Minibinder substitutions against NrdR

The target was the transcriptional repressor NrdR from Aromatoleum aromaticum.

Target sequence: MKCPFCGDPNTQVADTRENEGGEVVRRRRRCPKCDKRFTTYERIDLKMPHIVKRNGNRSEFEHDKLAGSMKLALRKRPVTLEALDAAVDRIEAKLLALGEQEVPSEKVGELVMRELKKLDKVAYIRFASVYRNFADVDEFAEVIREVKARPKRNRPAEPPEPTSENDLFRS

Starting binder: KIITKFELILFKNFKKFLRKLYRKIKKSKKKNKKKERRIVDLFTIFYNILVREFGSASRRVRRFFRRQRRFLRRLRRLA

This is the structural model for those sequences.
Amino acid sequence: MKCPFCGDPNTQVADTRENEGGEVVRRRRRCPKCDKRFTTYERIDLKMPHIVKRNGNRSEFEHDKLAGSMKLALRKRPVTLEALDAAVDRIEAKLLALGEQEVPSEKVGELVMRELKKLDKVAYIRFASVYRNFADVDEFAEVIREVKARPKRNRPAEPPEPTSENDLFRS
Amino acid sequence: KIITKFELILFKNFKKFLRKLYRKIKKSKKKNKKKERRIVDLFTIFYNILVREFGSASRRVRRFFRRQRRFLRRLRRLA
Repeated sequence: MKCPFCGDPNTQVADTRENEGGEVVRRRRRCPKCDKRFTTYERIDLKMPHIVKRNGNRSEFEHDKLAGSMKLALRKRPVTLEALDAAVDRIEAKLLALGEQEVPSEKVGELVMRELKKLDKVAYIRFASVYRNFADVDEFAEVIREVKARPKRNRPAEPPEPTSENDLFRS
Repeated sequence: KIITKFELILFKNFKKFLRKLYRKIKKSKKKNKKKERRIVDLFTIFYNILVREFGSASRRVRRFFRRQRRFLRRLRRLA
């Protein structure tokens, strides 16, 4: 760390403290050349990766752009804003967890499709149709297979509603 | 009902791949019939989903789905 008074590059840490939350490290530093002291602070700086488009263009990640894109796919679908917000948070967490400074836009699109498939099959179809360049019939058919969710046919039989005294004695 | 860019692209892709499937089945050998029938069934299920979700959105959309239904019937007979 460069000394702010004389410019010497070899300042030394004399003391280190952490705040109670562990989020900030405070360091007392001393310049060996001019013997002056100063304080520095270290904070965690989590930055979303930049998004690299197919044409090579870079853009900053924008929460509102991601959320808006998903809202459009979910328009008039029976999905709560809370479920949408949670899905956006999960996508952002996964992007951060990659630890990359840059992420291809294709990766963001795949994460969105995973979340939409869990939220609503129509929204998934809408988004996949815009996002994927289907090469052939078999690839398109696979998307259809993913959205033909059927109720589970072999669901365990539900117990009948209790109407007898036997149920009262079994508790 | 509002039709967005998503639906327009979706309908275009559905039509495109329904046509490609027809050409593929028309050229295929008899030993592929079971696989082809299953893919045709998938497209039929998807058609029904699209009609349920979007089929009454406008006169133009209703016409589009009527055309696809006719074509899908031809395709089911071929397979």

All structures and outcomes here were computed, and none was measured in the laboratory.

The first step, F6L, left predicted binding about the same, so the starting design remained the incumbent. In the binder's first helix, leucine kept phenylalanine's contacts with target Leu72, Ala73, Arg126 and Val130 and added Leu168, suggesting that the ring was dispensable.

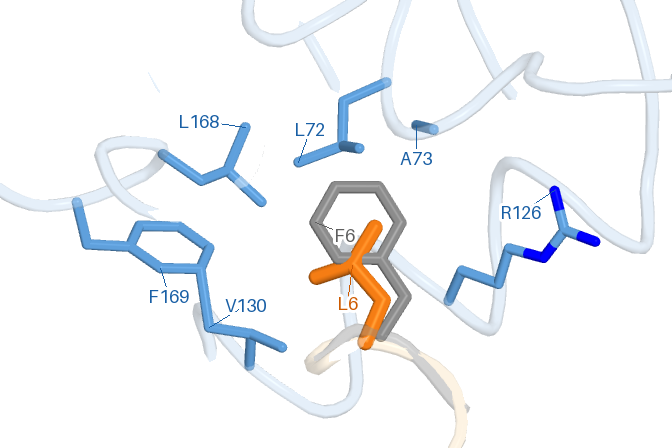
F6L with target Leu72, Arg126, Val130 and Leu168, the old side chain gray, the new one orange and target residues blue. These views use one predicted model apiece and draw its polar contacts as dashes; some don't hold up in repeat predictions, and the text doesn't count them.

K20H made a poorer predicted binder and was dropped. Binder Lys20 had only grazed target Ala135 and Val137, and histidine likewise grazed Asp136 and Val137. Neighboring binder Leu21 lost its packing against target Val137, which may have contributed.

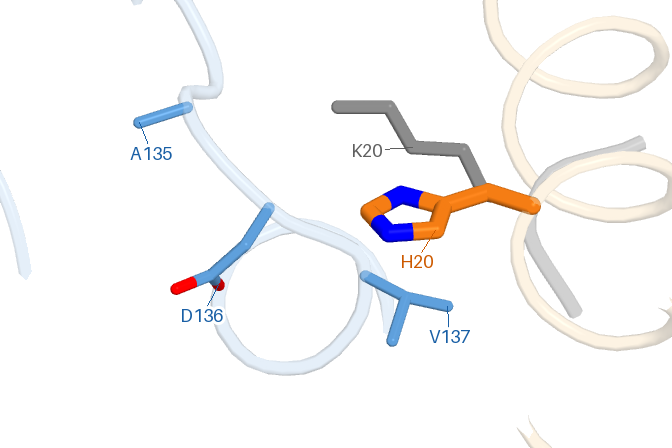
K20H beside target Ala135, Asp136 and Val137.

With I45L, predicted affinity held level and the incumbent stayed. Both isomers rested against target Lys148 from the binder's second helix, so the branching of the side chain seemed unimportant.

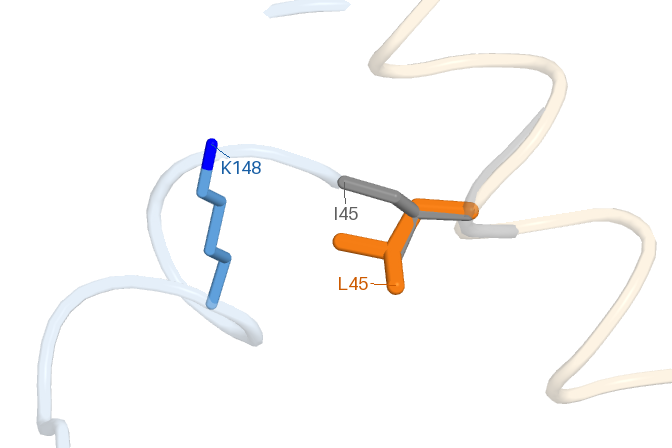
I45L next to target Lys148.

F43L made little difference to the modelled interaction and was not kept. Binder Phe43 had covered target Val137, Phe140 and Ile144, whereas the smaller leucine reached only Phe140. The binder shifted and gained contacts at its N-terminus, perhaps offsetting the loss.

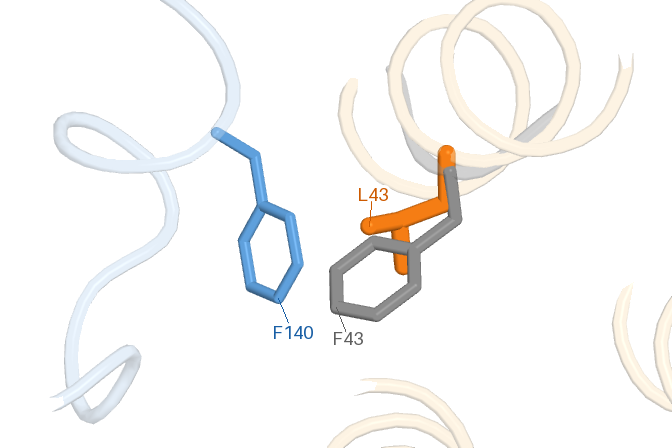
F43L with target Phe140.

I49F was favored by the calculation and became part of the incumbent. Binder Ile49, in the second helix, had scarcely reached target Val147, while phenylalanine packed against it. The pose also shifted, bringing binder Phe14 onto target Phe140. The larger side chain probably covered this nonpolar surface more fully.

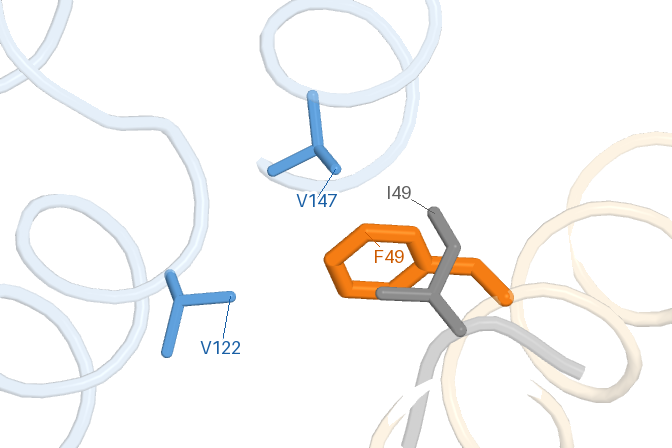
I49F with target Val122 and Val147.

Predicted affinity fell with K20L+L21I+I39Y, and the set was discarded. Binder Leu20 gained packing against target Phe134 and Ile21 kept the contact with target Val137, but Tyr39 lost isoleucine's light touch on target Val137 and Asp138. The binder adopted a different pose, and no single substitution could be blamed.

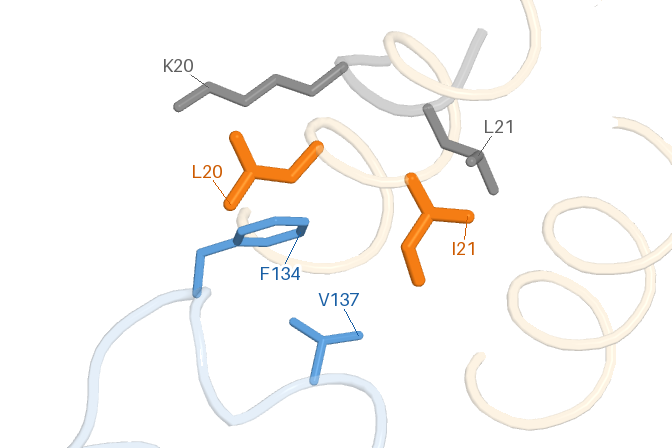
K20L and L21I near target Phe134 and Val137.

F6D probably weakened predicted binding and was not adopted. Aspartate formed a salt bridge with target Arg75 and stayed against Arg126, but gave up packing with Leu72, Ala73 and Val130 and a backbone hydrogen bond to Ser129. It may have been too short to cover that patch.

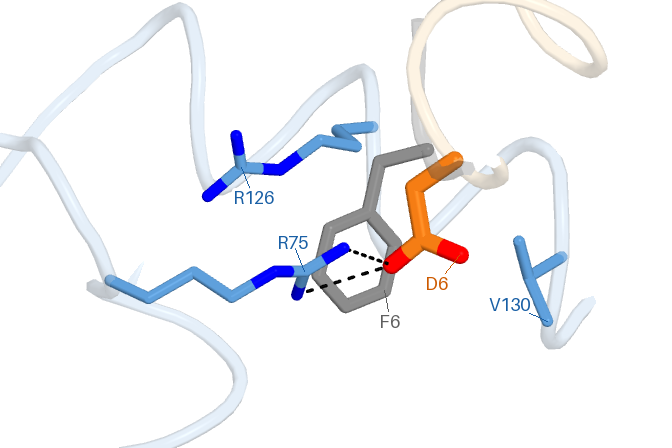
F6D among target Arg75, Arg126 and Val130.

F43Y+T44S+V51A gave a far poorer predicted binder, leaving the incumbent in place. Binder Tyr43 kept the old ring's contacts, added target Ala141 and hydrogen-bonded to the backbone of target Val137. Binder positions 44 and 51 had no consistent target contact before or after. As the pose shifted, binder Glu7 lost its salt bridge with target Arg126, a possible cost that could not be assigned to any one substitution.

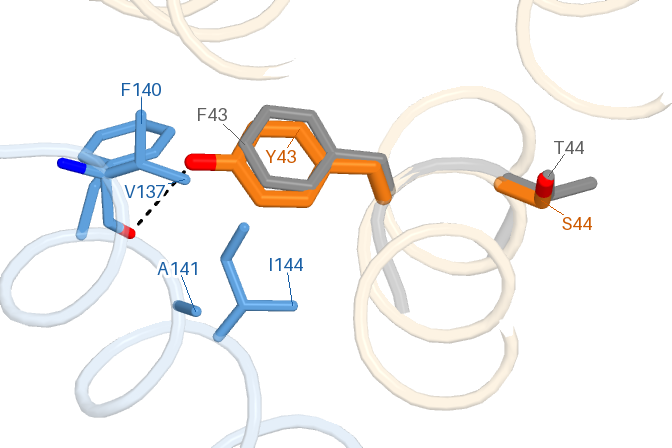
F43Y and T44S with target Val137, Phe140, Ala141 and Ile144.

With F46Y, predicted affinity rose slightly, and the substitution was carried forward. Like phenylalanine, tyrosine lay against target Ile125, Phe140, Ile144 and Val147. A shift brought binder Leu42 onto target Ala141 but removed other packing, so the contacts did not clearly explain the gain.

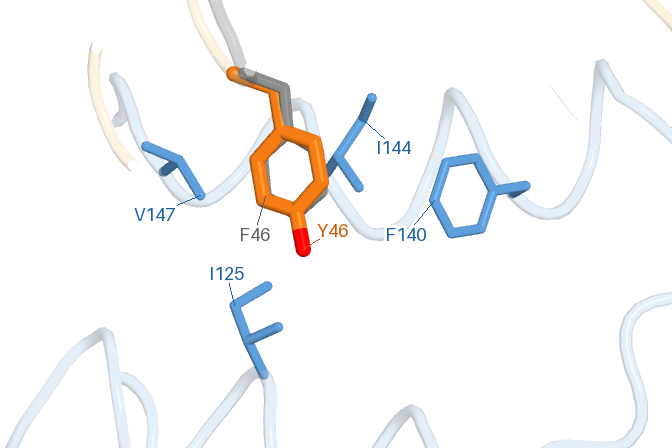
F46Y among target Ile125, Phe140, Ile144 and Val147.

T4K+F17W+K20L was neither favored nor disfavored by the calculation, and the incumbent stood. Binder position 4 went from brushing target Arg126 to lying against Arg75, while position 20 stayed peripheral. Binder Trp17 kept phenylalanine's contacts with target Phe134, Asp136, Val137 and Phe140, suggesting room for a larger ring, although opposing effects could have cancelled.

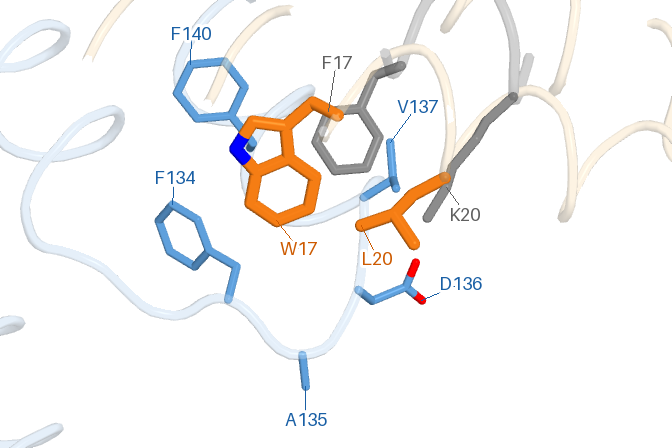
F17W and K20L with target Phe134, Asp136, Val137 and Phe140.

Predicted binding was much weaker with F6Y+I9N+E53V, which was dropped. In the incumbent, binder Phe6 had met target Leu72, Arg126 and Val130, Ile9 had met target Ser129, and Glu53 had paired with target Arg77. Valine could not form that salt bridge, but the variant could not be placed reliably on the target and the cause remained open.

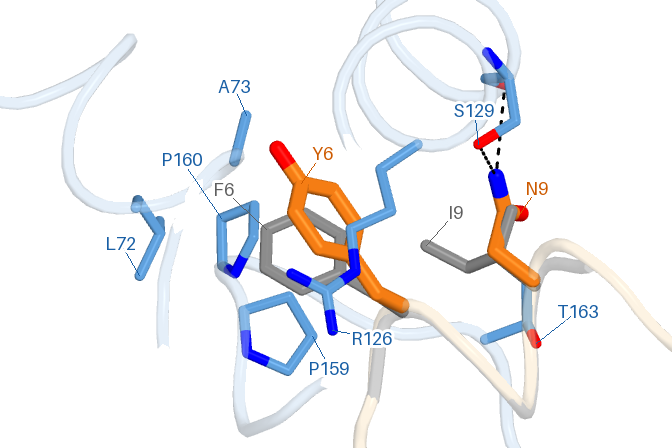
F6Y and I9N with target Leu72, Arg126 and Ser129.

E53D was strongly disfavored by the calculation and was discarded. Binder Glu53, in the second helix, had both bridged to target Arg77 and leaned on Val122; with aspartate, no dependable pose emerged. Since aspartate keeps the charge but is one methylene shorter, reach probably mattered here.

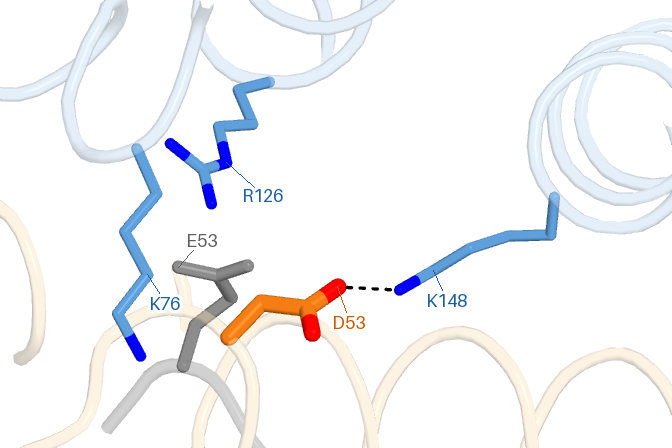
E53D with target Lys76, Arg126 and Lys148.

The modelled interaction got stronger with F6E+E7D+I45D, which gave the new incumbent. Binder Glu6 kept the packing against target Leu72, Arg126 and Val130, plausibly because it was longer than the aspartate tried earlier. Binder Asp7 preserved the salt bridge with target Arg126, while position 45 left target Lys148 and only skimmed Asn154. The shifted pose set binder Thr44 against target Arg155 and Pro156. Added negative charge may have suited this basic surface, but no substitution could be credited individually.

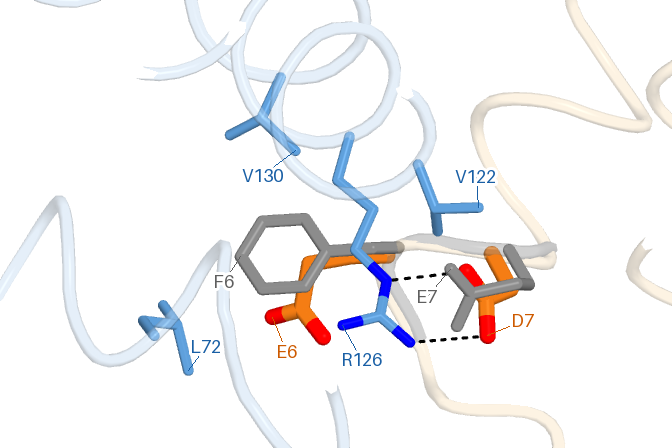
F6E and E7D beside target Leu72, Val122, Arg126 and Val130.

With F14L+D45F+Y46T, predicted affinity fell sharply, and the incumbent was retained. Binder Leu14 gained packing against target Phe134, as did Phe45 against target Val147 and Lys148. However, binder Thr46 reached only target Ile144, where tyrosine had also covered Ile125 and Phe140. Losing that ring was a plausible cause, though the other substitutions and a shifted pose confounded it.

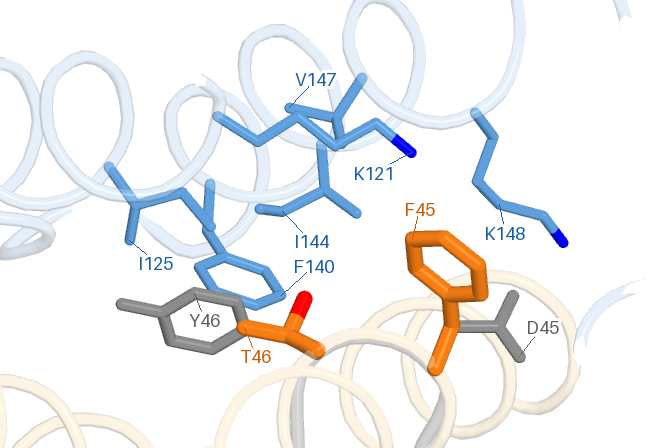
Y46T and D45F with target Ile125, Phe140, Ile144, Val147 and Lys148.

L21I alone left predicted binding essentially unchanged and was not kept. Either side chain sat against target Val137. This suggested that L21I had not by itself caused the earlier decline with K20L+L21I+I39Y, although the incumbent had since changed.

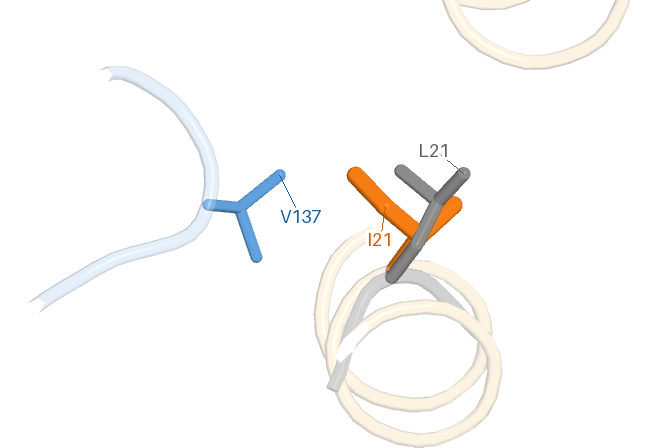
L21I beside target Val137.

D41S gave a comparable predicted binder, and the incumbent stayed. Aspartate and serine both made only glancing contact with target Asn154, so the charge at this second-helix position appeared to matter little.

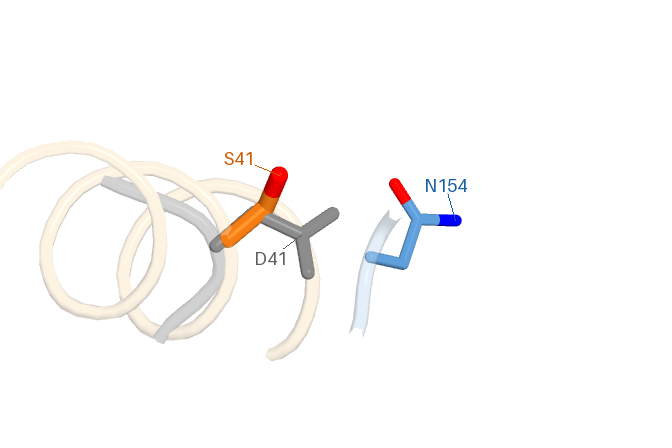
D41S near target Asn154.

F17I made the modelled interaction slightly weaker and was set aside. Isoleucine still touched target Val137 and Phe140 but lost the ring's contacts with Phe134 and Asp136. A broad aromatic side chain probably spanned this junction of loop and helix better.

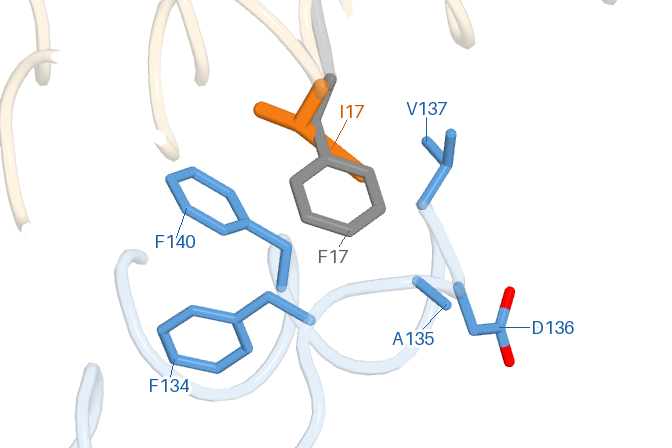
F17I with target Phe134, Asp136, Val137 and Phe140.

The best design overall carried F6E+E7D+I45D+F46Y+I49F. It was a far better predicted binder than the start, with a confidently modelled interface.

Final binder: KIITKEDLILFKNFKKFLRKLYRKIKKSKKKNKKKERRIVDLFTDYYNFLVREFGSASRRVRRFFRRQRRFLRRLRRLA

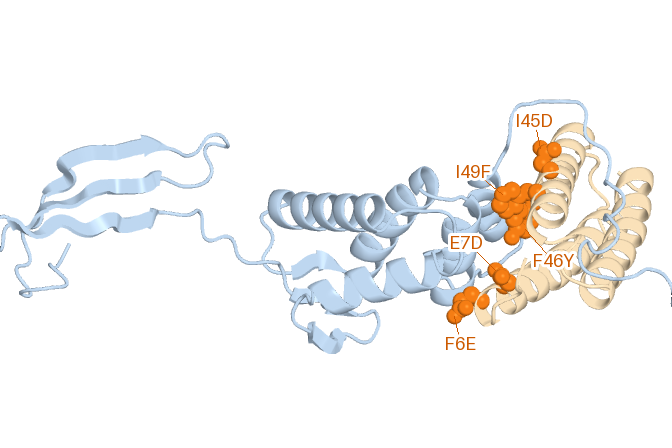
The final complex, with the target pale blue, the binder pale orange and side chains that differ from the start as orange spheres.

Overall, the predictions favored aromatic side chains over the target's nonpolar surface: binder Phe17 against target Phe134, Val137 and Phe140, binder Tyr46 against target Ile125, Phe140 and Ile144, and binder Phe49 against target Lys121, Val122 and Val147. Binder positions 21 and 43 extended this packing and tolerated isoleucine and leucine, respectively. The binder's third helix met the target's C-terminal tail, with binder Arg62, Arg66 and Arg69 pairing with target Glu158, but no step tested those positions.

At the target's basic residues, the predictions favored acidic partners with enough reach: glutamate at binder position 53 for target Arg77, and either acid at position 7 for target Arg126. Binder position 6 accepted phenylalanine, leucine or, within a combined change, glutamate, all long enough to reach target Leu72 and Val130. The calculation argued against shortening binder Glu53, against histidine at position 20, mildly against isoleucine at 17 and tentatively against aspartate at 6. Removing the ring at binder position 46 also looked unfavorable, though it was tried only alongside other substitutions.